Q: The target is the bacterial molybdopterin synthase catalytic subunit: MTSGMGAAVYFSGVVRGSEDAQPISAIEYECFRPMAEHQFHQLFDELERRWPVESVRLVHRIGVVQVNEQSLWVEVVAPHRGEAFVACQWLIDEMKRVVPIWKKPQP

The starting minibinder is: MTKEEMIKFVEELIKEYKEANEEEFIKKRDDFINDLDGVIFVAYDKENGPLEAPGYLLLQAVLNGEDFETQKKVLLEGLEAMKKELEK

Modelled complex:
Amino acid sequence: MTSGMGAAVYFSGVVRGSEDAQPISAIEYECFRPMAEHQFHQLFDELERRWPVESVRLVHRIGVVQVNEQSLWVEVVAPHRGEAFVACQWLIDEMKRVVPIWKKPQP
Amino acid sequence: MTKEEMIKFVEELIKEYKEANEEEFIKKRDDFINDLDGVIFVAYDKENGPLEAPGYLLLQAVLNGEDFETQKKVLLEGLEAMKKELEK
């Protein structure tokens, strides 16, 4: 079921030097890990219903992440590139909407 | 953070929790549940579904009133599963 041509899409979220038009040096991310894990699992359930995704890996850093450092990394593997791109975008958008990872910008 | 760096990070957590006394465990456990410094790693594959969730399993043990040795065991089992998944 994983044979044939496949696609892997990678996304990297990088901390920018401003937040709400204010210069910052870092973002401190906090989360309640059990709820974040639960919400991600709910997103995976929905994702597998929508697209024939073969695998997802996602890393979000917690704690202080400096400007220009990577805070988010995502890999989505699917049979074709269209599905991989759409699923990846959907997952990132939904994660930002429902997963309880809070940002505290640092001056 | 590379895959190797993530594996090493998880190995260090496993060691720290194995060696923690009850007071140290409770403090580290609360930090782990709130995830004040580290990473959230989640994974899915079509054959096996989502990776077991170490924070959720630990929280269930806490809410069930399990003693610290049981909470420690559950957390260590979850961390070992996370390490195994990262090694794929």
């Amino acid at each position: 079921m994983t044979s044939g041509m496949g696609a892997a899409v990678y996304f990297s979220g990088v901390v920018r030097g401003s937040e709400d038009a204010q210069p910052i040096s870092a973002i401190e991310y906090e989360c309640f890990r059990p709820m974040a894990e639960h919400q991600f699992h709910q997103l995976f359930d929905e994702l597998e219903r929508r697209w024939p995704v073969e695998s997802v890996r996602l890393v979000h850093r917690i704690g202080v992440v400096q400007v220009n450092e990577q805070s988010l990394w995502v890999e989505v593997v699917a049979p074709h590139r269209g599905e991989a791109f759409v699923a990846c975008q959907w997952l990132i958008d939904e994660m930002k909407r429902v997963v309880p990872i809070w940002k505290k910008p640092q001056p | 953070m590379t895959k190797e760096e993530m594996i090493k990070f998880v190995e260090e957590l496993i060691k720290e929790y194995k060696e923690a006394n009850e007071e140290e465990f409770i403090k580290k456990r609360d930090d782990f549940i709130n995830d004040l410094d580290g990473v959230i790693f989640v994974a899915y594959d079509k054959e096996n579904g989502p990776l077991e969730a170490p924070g959720y399993l630990l929280l269930q043990a806490v809410l069930n009133g399990e003693d610290f040795e049981t909470q420690k065991k559950v957390l260590l089992e979850g961390l070992e599963a996370m390490k195994k998944e990262l090694e794929k």

A: All structures and outcomes here are computed predictions, untested by experiment.

Q: Binder Val42 rests against target Phe40, Phe44 and Leu58, pairing backbones with Leu58. Gain, loss or no change from Val42→Ile?

A: A predicted loss. No reliable bound arrangement emerges, though the extra methyl group may crowd a snug hydrophobic site.

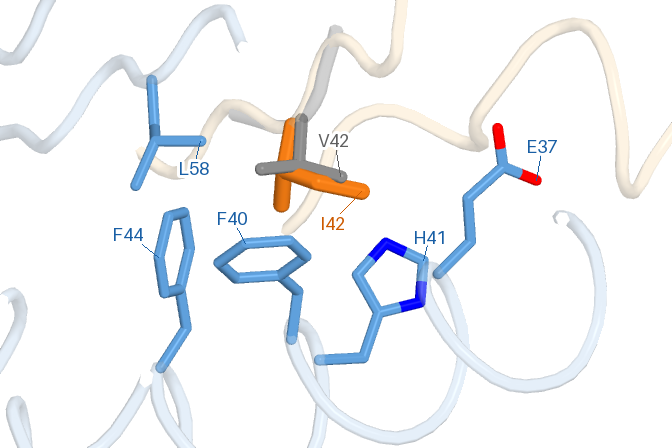
Val42→Ile, with the old side chain gray, the new one orange, and target residues including Phe40, Phe44 and Leu58 blue. The close-ups each come from a single predicted structure, whose polar contacts are dashed; the discussion ignores those that don't recur across predictions.

Q: Binder Tyr44, on the same strand, touches target Phe44 and Val56 and hydrogen-bonds to Glu48. After Tyr44→His, how well does this candidate bind?

A: Less well than before, by prediction. Histidine hydrogen-bonds to target His41 and Glu48 but stops packing against Val56, and binder Val42 and Pro50 trade or lose contacts. The smaller ring may fill this surface poorly.

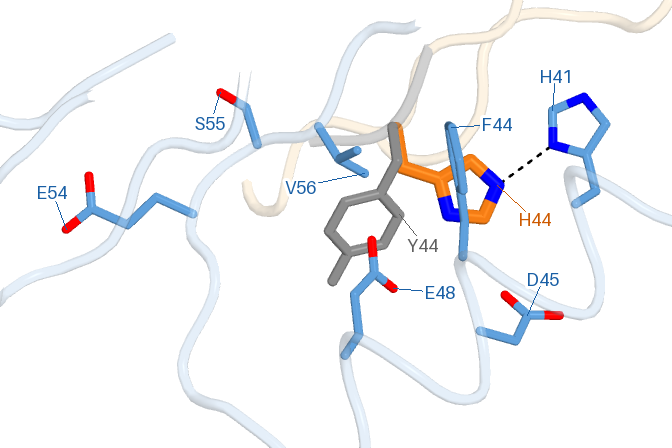
Tyr44→His beside target His41, Phe44, Glu48 and Val56.

Q: Binder strand residue Ile40 nestles among target Cys31, Arg33, Phe40 and Ile62, while helical Gly55 hydrogen-bonds to target Glu37. Do Ile40→Trp and Gly55→Asn compromise recognition?

A: Yes, predicted recognition suffers severely, and the binder's placement is uncertain. Either larger side chain could be too bulky.

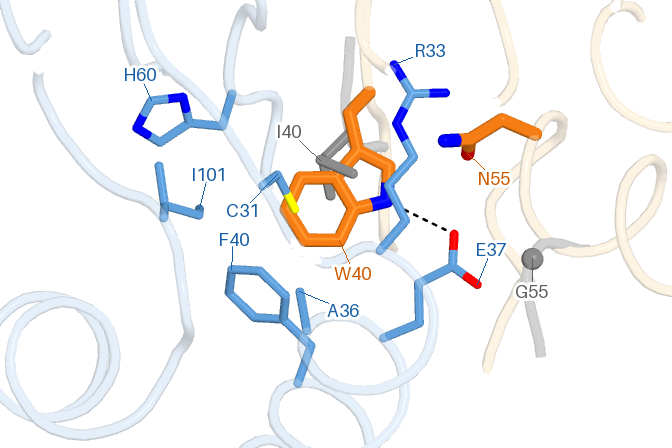
Ile40→Trp and Gly55→Asn near target Cys31, Arg33, Glu37 and Phe40.

Q: I need a binder at least as good as the incumbent, the best so far. Its helical Ile33 touches target Phe32 and Pro34, and its strand residue Asp45 touches target Ser55. Does Ile33→Gln with Asp45→Asn clear that bar?

A: No, it is predicted to fall short. Glutamine keeps target Pro34 and a backbone bond to Arg33, while asparagine only grazes Ser55. Polarity beside proline may be unfavorable, but neither replacement is isolated.

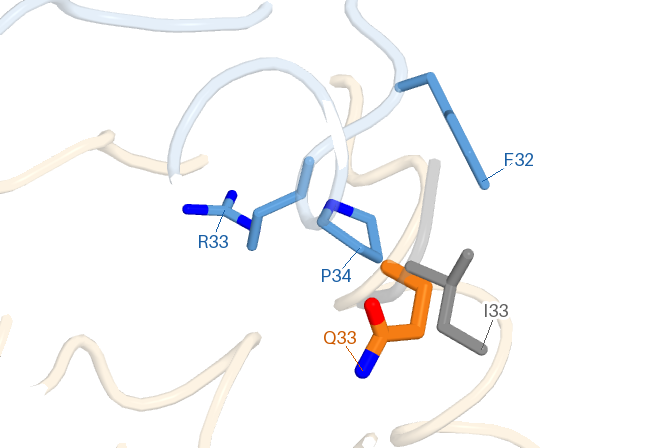
Ile33→Gln beside target Phe32, Arg33 and Pro34.

Q: Binder Tyr56, in the third helix, hydrogen-bonds through its backbone to target Glu37. Gain, loss or no change from Tyr56→Leu?

A: A predicted gain, making this the incumbent. Leucine keeps that bond and settles against target Pro34, Glu37 and His38, while binder Val42 also reaches Glu37. Leucine apparently fits this helix face better than a flat ring.

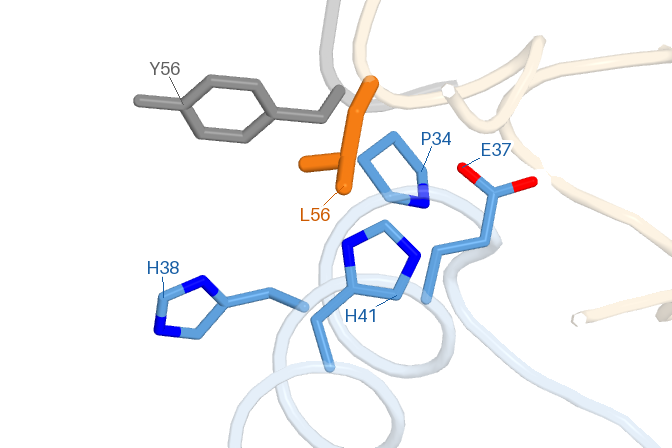
Tyr56→Leu beside target Pro34, Glu37 and His38.

Q: Binder Val42 and loop residue Ala53 both touch target Glu37. After Val42→Ile and Ala53→Gly, how well does this candidate bind?

A: Predicted binding is far weaker. Isoleucine loses packing against target Leu58, glycine hardly reaches Glu37, and binder Ile40 loses target Phe40. Isoleucine was already unfavorable alone, and removing alanine's methyl may add to the cost.

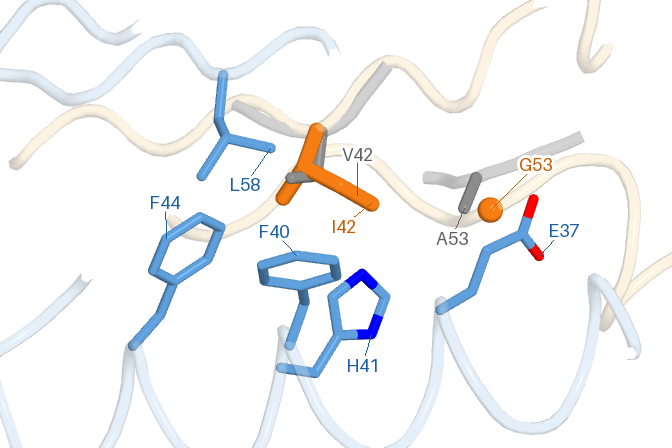
Val42→Ile and Ala53→Gly near target Glu37, Phe40 and Leu58.

Q: Binder Val42 still sits among target Glu37, Phe40, Phe44 and Leu58. Does Val42→Asn compromise recognition?

A: Yes, badly, in a prediction that yields no dependable complex. Burying an amide in this largely nonpolar site probably sacrifices hydrogen bonds to water.

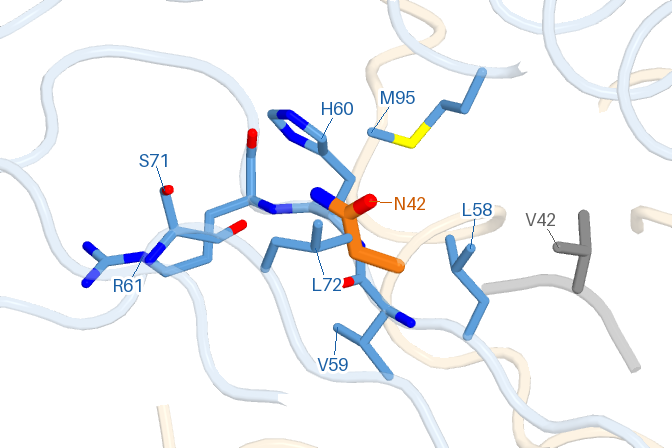
Val42→Asn, overlaid on the incumbent's pose, with target Leu58, Val59 and His60.

Q: On the binder strand, Ala43 skims target Phe44, Val56 and Arg57, and Asp45 meets target Ser55. Does Ala43→Glu with Asp45→Glu at least match the incumbent?

A: No, it is expected to fall far short. Its placement is unresolved, so contacts cannot explain why.

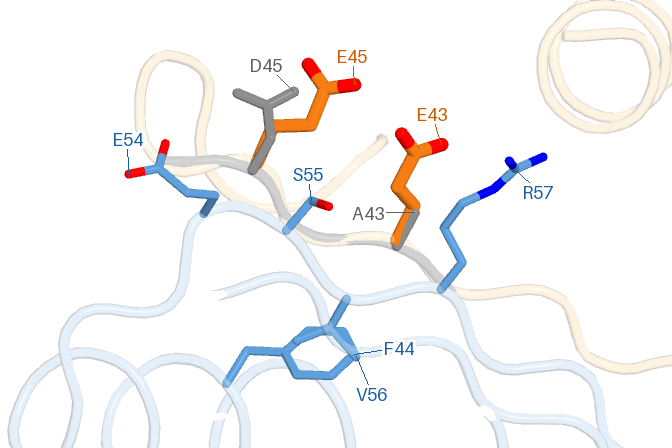
Ala43→Glu and Asp45→Glu near target Phe44, Ser55 and Arg57.

Q: Binder Ile33 and Leu59, both helical, touch target Pro34, and Ile33 also bonds to target Arg33's backbone. Gain, loss or no change from Ile33→Val with Leu59→Asp?

A: A large predicted loss. Valine holds no lasting contact, and aspartate scarcely reaches target Pro34. Together they probably strip hydrophobic cover from the proline.

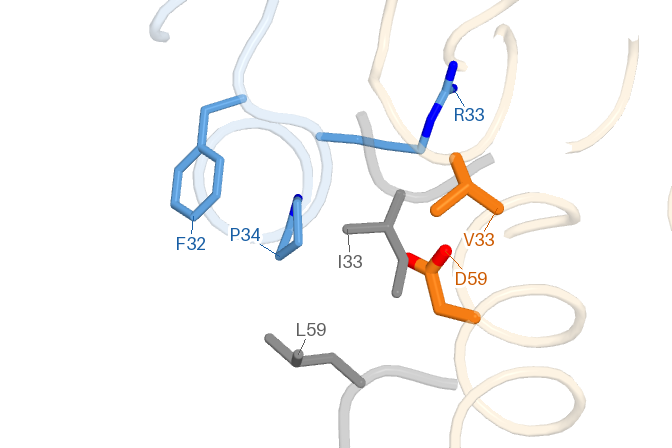
Ile33→Val and Leu59→Asp near target Phe32, Arg33 and Pro34.

Q: Binder Tyr44 lies against target Phe44, Glu48 and Val56, and Leu59 against target Pro34. After Tyr44→Leu and Leu59→Met, how well does this candidate bind?

A: Far less well, the prediction suggests, with no clear binding geometry. Leucine cannot reproduce tyrosine's hydrogen bond to target Glu48, though methionine may also contribute.

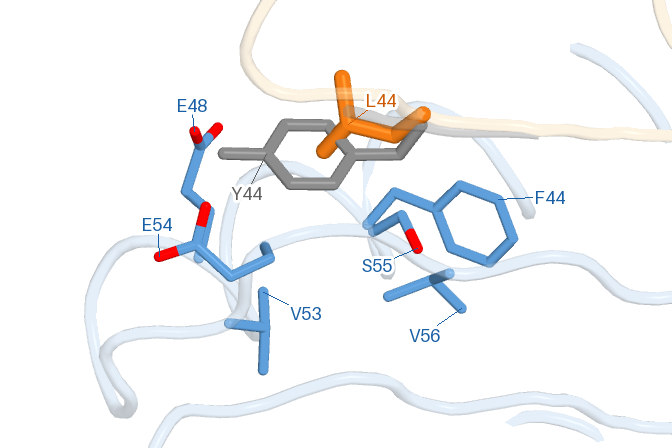
Tyr44→Leu beside target Phe44, Glu48 and Val56.

Q: Binder strand residue Val39 touches target Val59 and Arg61, and Gly55 bonds to target Glu37. Do Val39→Glu and Gly55→Val compromise recognition?

A: Yes, modelled recognition drops sharply, leaving no trustworthy arrangement. Charge beside target Val59 or crowding near Glu37 could be responsible.

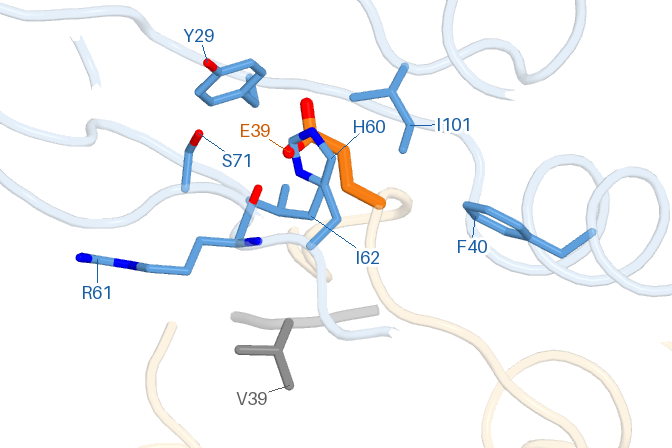
Val39→Glu, overlaid on the incumbent's pose, with target His60, Arg61 and Ile62.

Q: Binder Ile33 touches target Phe32 and Pro34, while Glu77, in the binder's fourth helix, has no stable target contact. Does Ile33→Leu with Glu77→Lys meet the incumbent's standard?

A: Yes, it is predicted to surpass it, and both replacements carry forward. Leucine keeps target Pro34 and the Arg33 backbone bond but loses Phe32, and lysine stays off the interface. These contacts do not explain the gain.

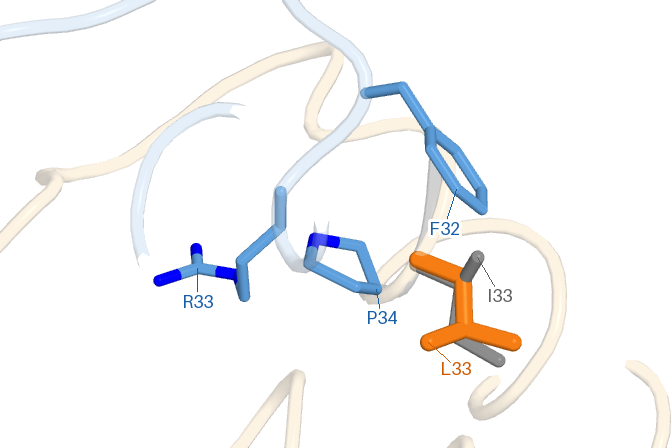
Ile33→Leu beside target Phe32, Arg33 and Pro34.

Q: Binder Gly38 pairs backbones with target Ile62, and Val42 fills the site by target Phe40, Phe44 and Leu58. Gain, loss or no change from Gly38→Ile with Val42→Met?

A: A large predicted loss, although backbone pairing survives. Isoleucine reaches target Arg33, while methionine trades packing against Leu58 for His41. The added bulk may seat the strand less well.

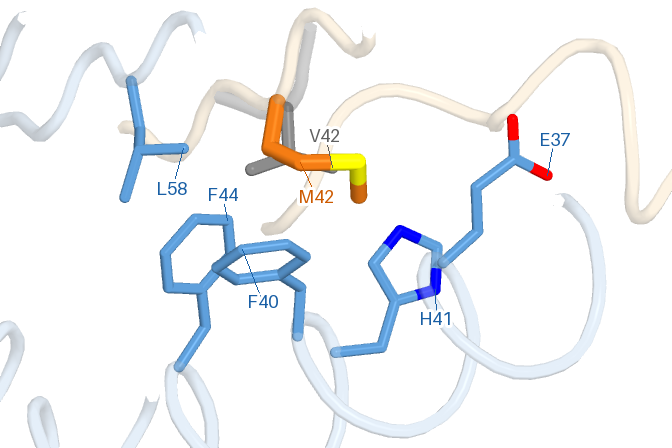
Val42→Met among target Phe40, His41, Phe44 and Leu58.

Q: In a binder loop, Asp35 forms a salt bridge with target Arg33, and Asp37 brushes target Ile62 and Gly63. After Asp35→Lys and Asp37→Glu, how well does this candidate bind?

A: It is expected to bind much less well, and its position is uncertain. Lysine probably turns attraction to target Arg33 into repulsion, though its effect is not isolated.

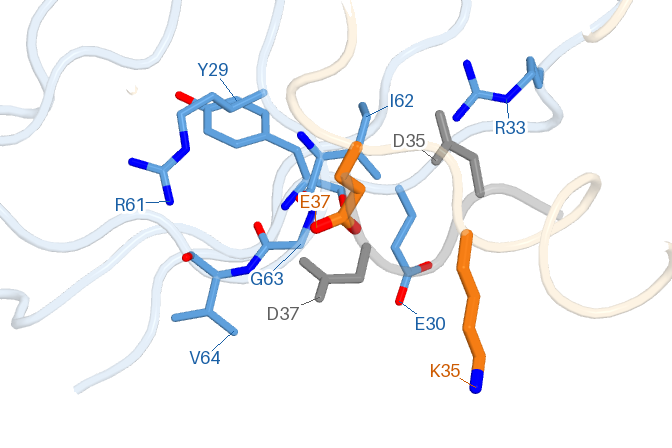
Asp35→Lys and Asp37→Glu, overlaid on the incumbent's pose, with target Arg33, Ile62 and Gly63.

Q: Binder Val39 touches target Val59 and Arg61, and its strand neighbor Phe41 touches target Arg57 and Val59. Do Val39→Ile and Phe41→Leu compromise recognition?

A: No, predicted recognition improves, and both join the incumbent. Isoleucine keeps valine's contacts, and leucine retains target Val59. Binder Met1 and Met6 reach target Arg61 and Trp73, respectively, and binder Glu85 forms a salt bridge with target Arg57. Despite some lost contacts, the pair may let the surrounding binder settle better.

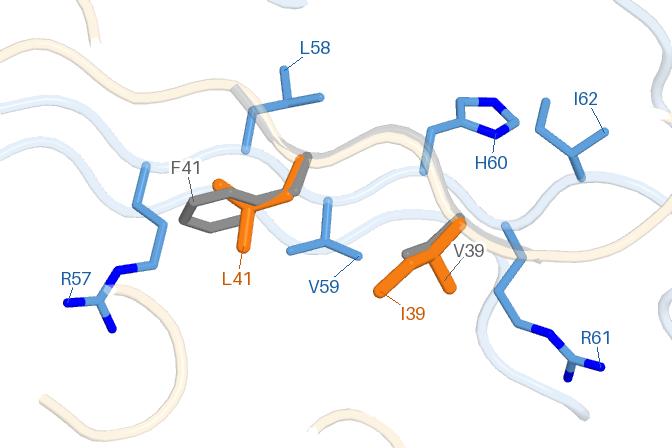
Val39→Ile and Phe41→Leu near target Arg57, Val59 and Arg61.

Q: Binder Ile39 and Leu41 now share target Val59. Does Ile39→Phe with Leu41→Arg hold up against the incumbent?

A: No, it falls far short in the prediction, with no convincing complex. Phenylalanine may be too bulky, and arginine could repel target Arg57.

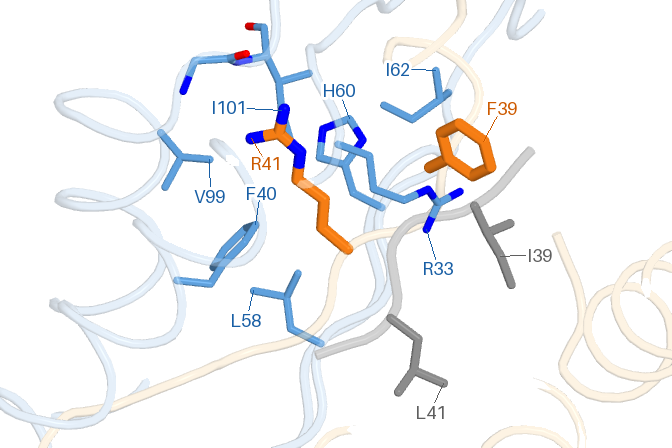
Ile39→Phe and Leu41→Arg, overlaid on the incumbent's pose, with target Phe40, Leu58 and His60.

Q: In the binder's loops, Leu36 grazes target Ile62 and Gly63, and Ala53 touches target Glu37. Gain, loss or no change from Leu36→Phe with Ala53→Pro?

A: Essentially no predicted change, so the incumbent stays. Phenylalanine remains peripheral, proline adds target His41, and binder Leu41 loses target Val59. These shifts may cancel.

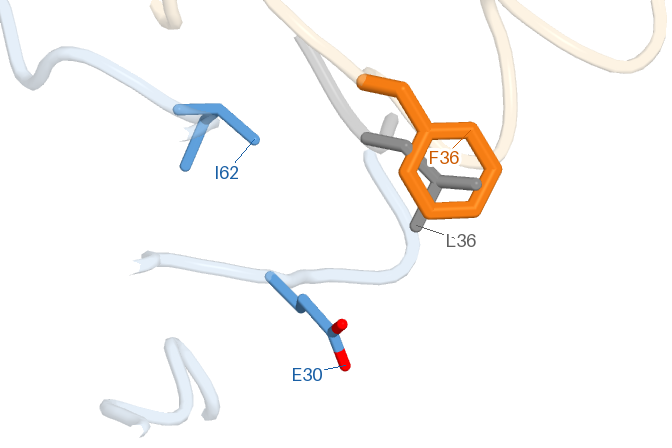
Leu36→Phe near target Glu30 and Ile62.

Q: Binder Asp37 lightly meets target Ile62 and Gly63, and terminal Lys88 just reaches target Arg57. After Asp37→Gln and Lys88→Arg, how well does this candidate bind?

A: About as well as before, by prediction, and neither is kept. Glutamine remains marginal, and arginine puts positive charge near target Arg57. Both positions seem too peripheral to matter much.

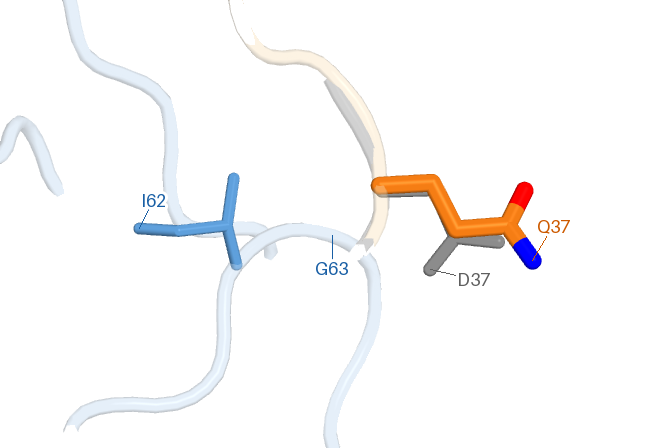
Asp37→Gln near target Ile62 and Gly63.

Q: Binder Leu56 sits against target Pro34, Glu37 and His38, while binder loop residue Gly65 has no regular target partner. Do Leu56→Phe and Gly65→Glu compromise recognition?

A: Yes, predicted recognition is greatly compromised. Phenylalanine keeps only the backbone bond to target Glu37, and glutamate stays off the interface. As with tyrosine, the ring probably fits poorly, although losing glycine could also strain the loop.

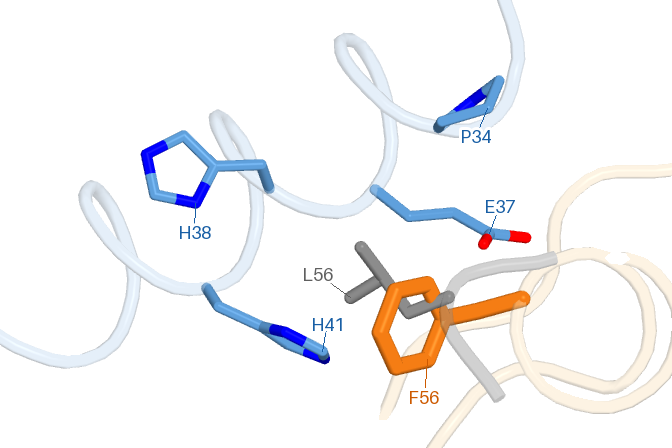
Leu56→Phe beside target Pro34, Glu37 and His38.

Q: Which candidate is best overall?

A: The one carrying Ile33→Leu, Val39→Ile, Phe41→Leu, Tyr56→Leu and Glu77→Lys, which is predicted to be far better than the start and has a confidently modelled interface: MTKEEMIKFVEELIKEYKEANEEEFIKKRDDFLNDLDGIILVAYDKENGPLEAPGLLLLQAVLNGEDFETQKKVLLKGLEAMKKELEK

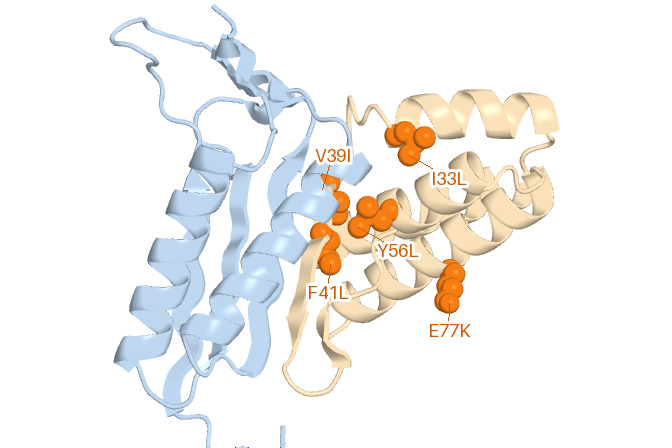
The final complex, with the target pale blue, the binder pale orange and side chains differing from the start as orange spheres.

Q: What does this target want from a binder?

A: The predictions favor a binder strand, running from Gly38 toward Lys46, that pairs backbones with the target's Glu54 to Ile62 stretch. On one face, binder Ile40 and Val42 cover hydrophobic residues, with valine preferred over isoleucine or asparagine at 42, and Tyr44 supplies a ring and a hydrogen bond to target Glu48. On the other, the aliphatic pair Ile39 and Leu41 suits target Val59.

Around target Pro34, they favor leucines at binder positions 33, 56 and 59, with Asp35 countering target Arg33 and a small Gly55 beside target Glu37. They disfavor extra bulk at binder positions 38, 40, 42 and 55, aromatic rings at 56, charge at the hydrophobic contacts and a positive residue at 35, though many of these warnings rest on paired replacements.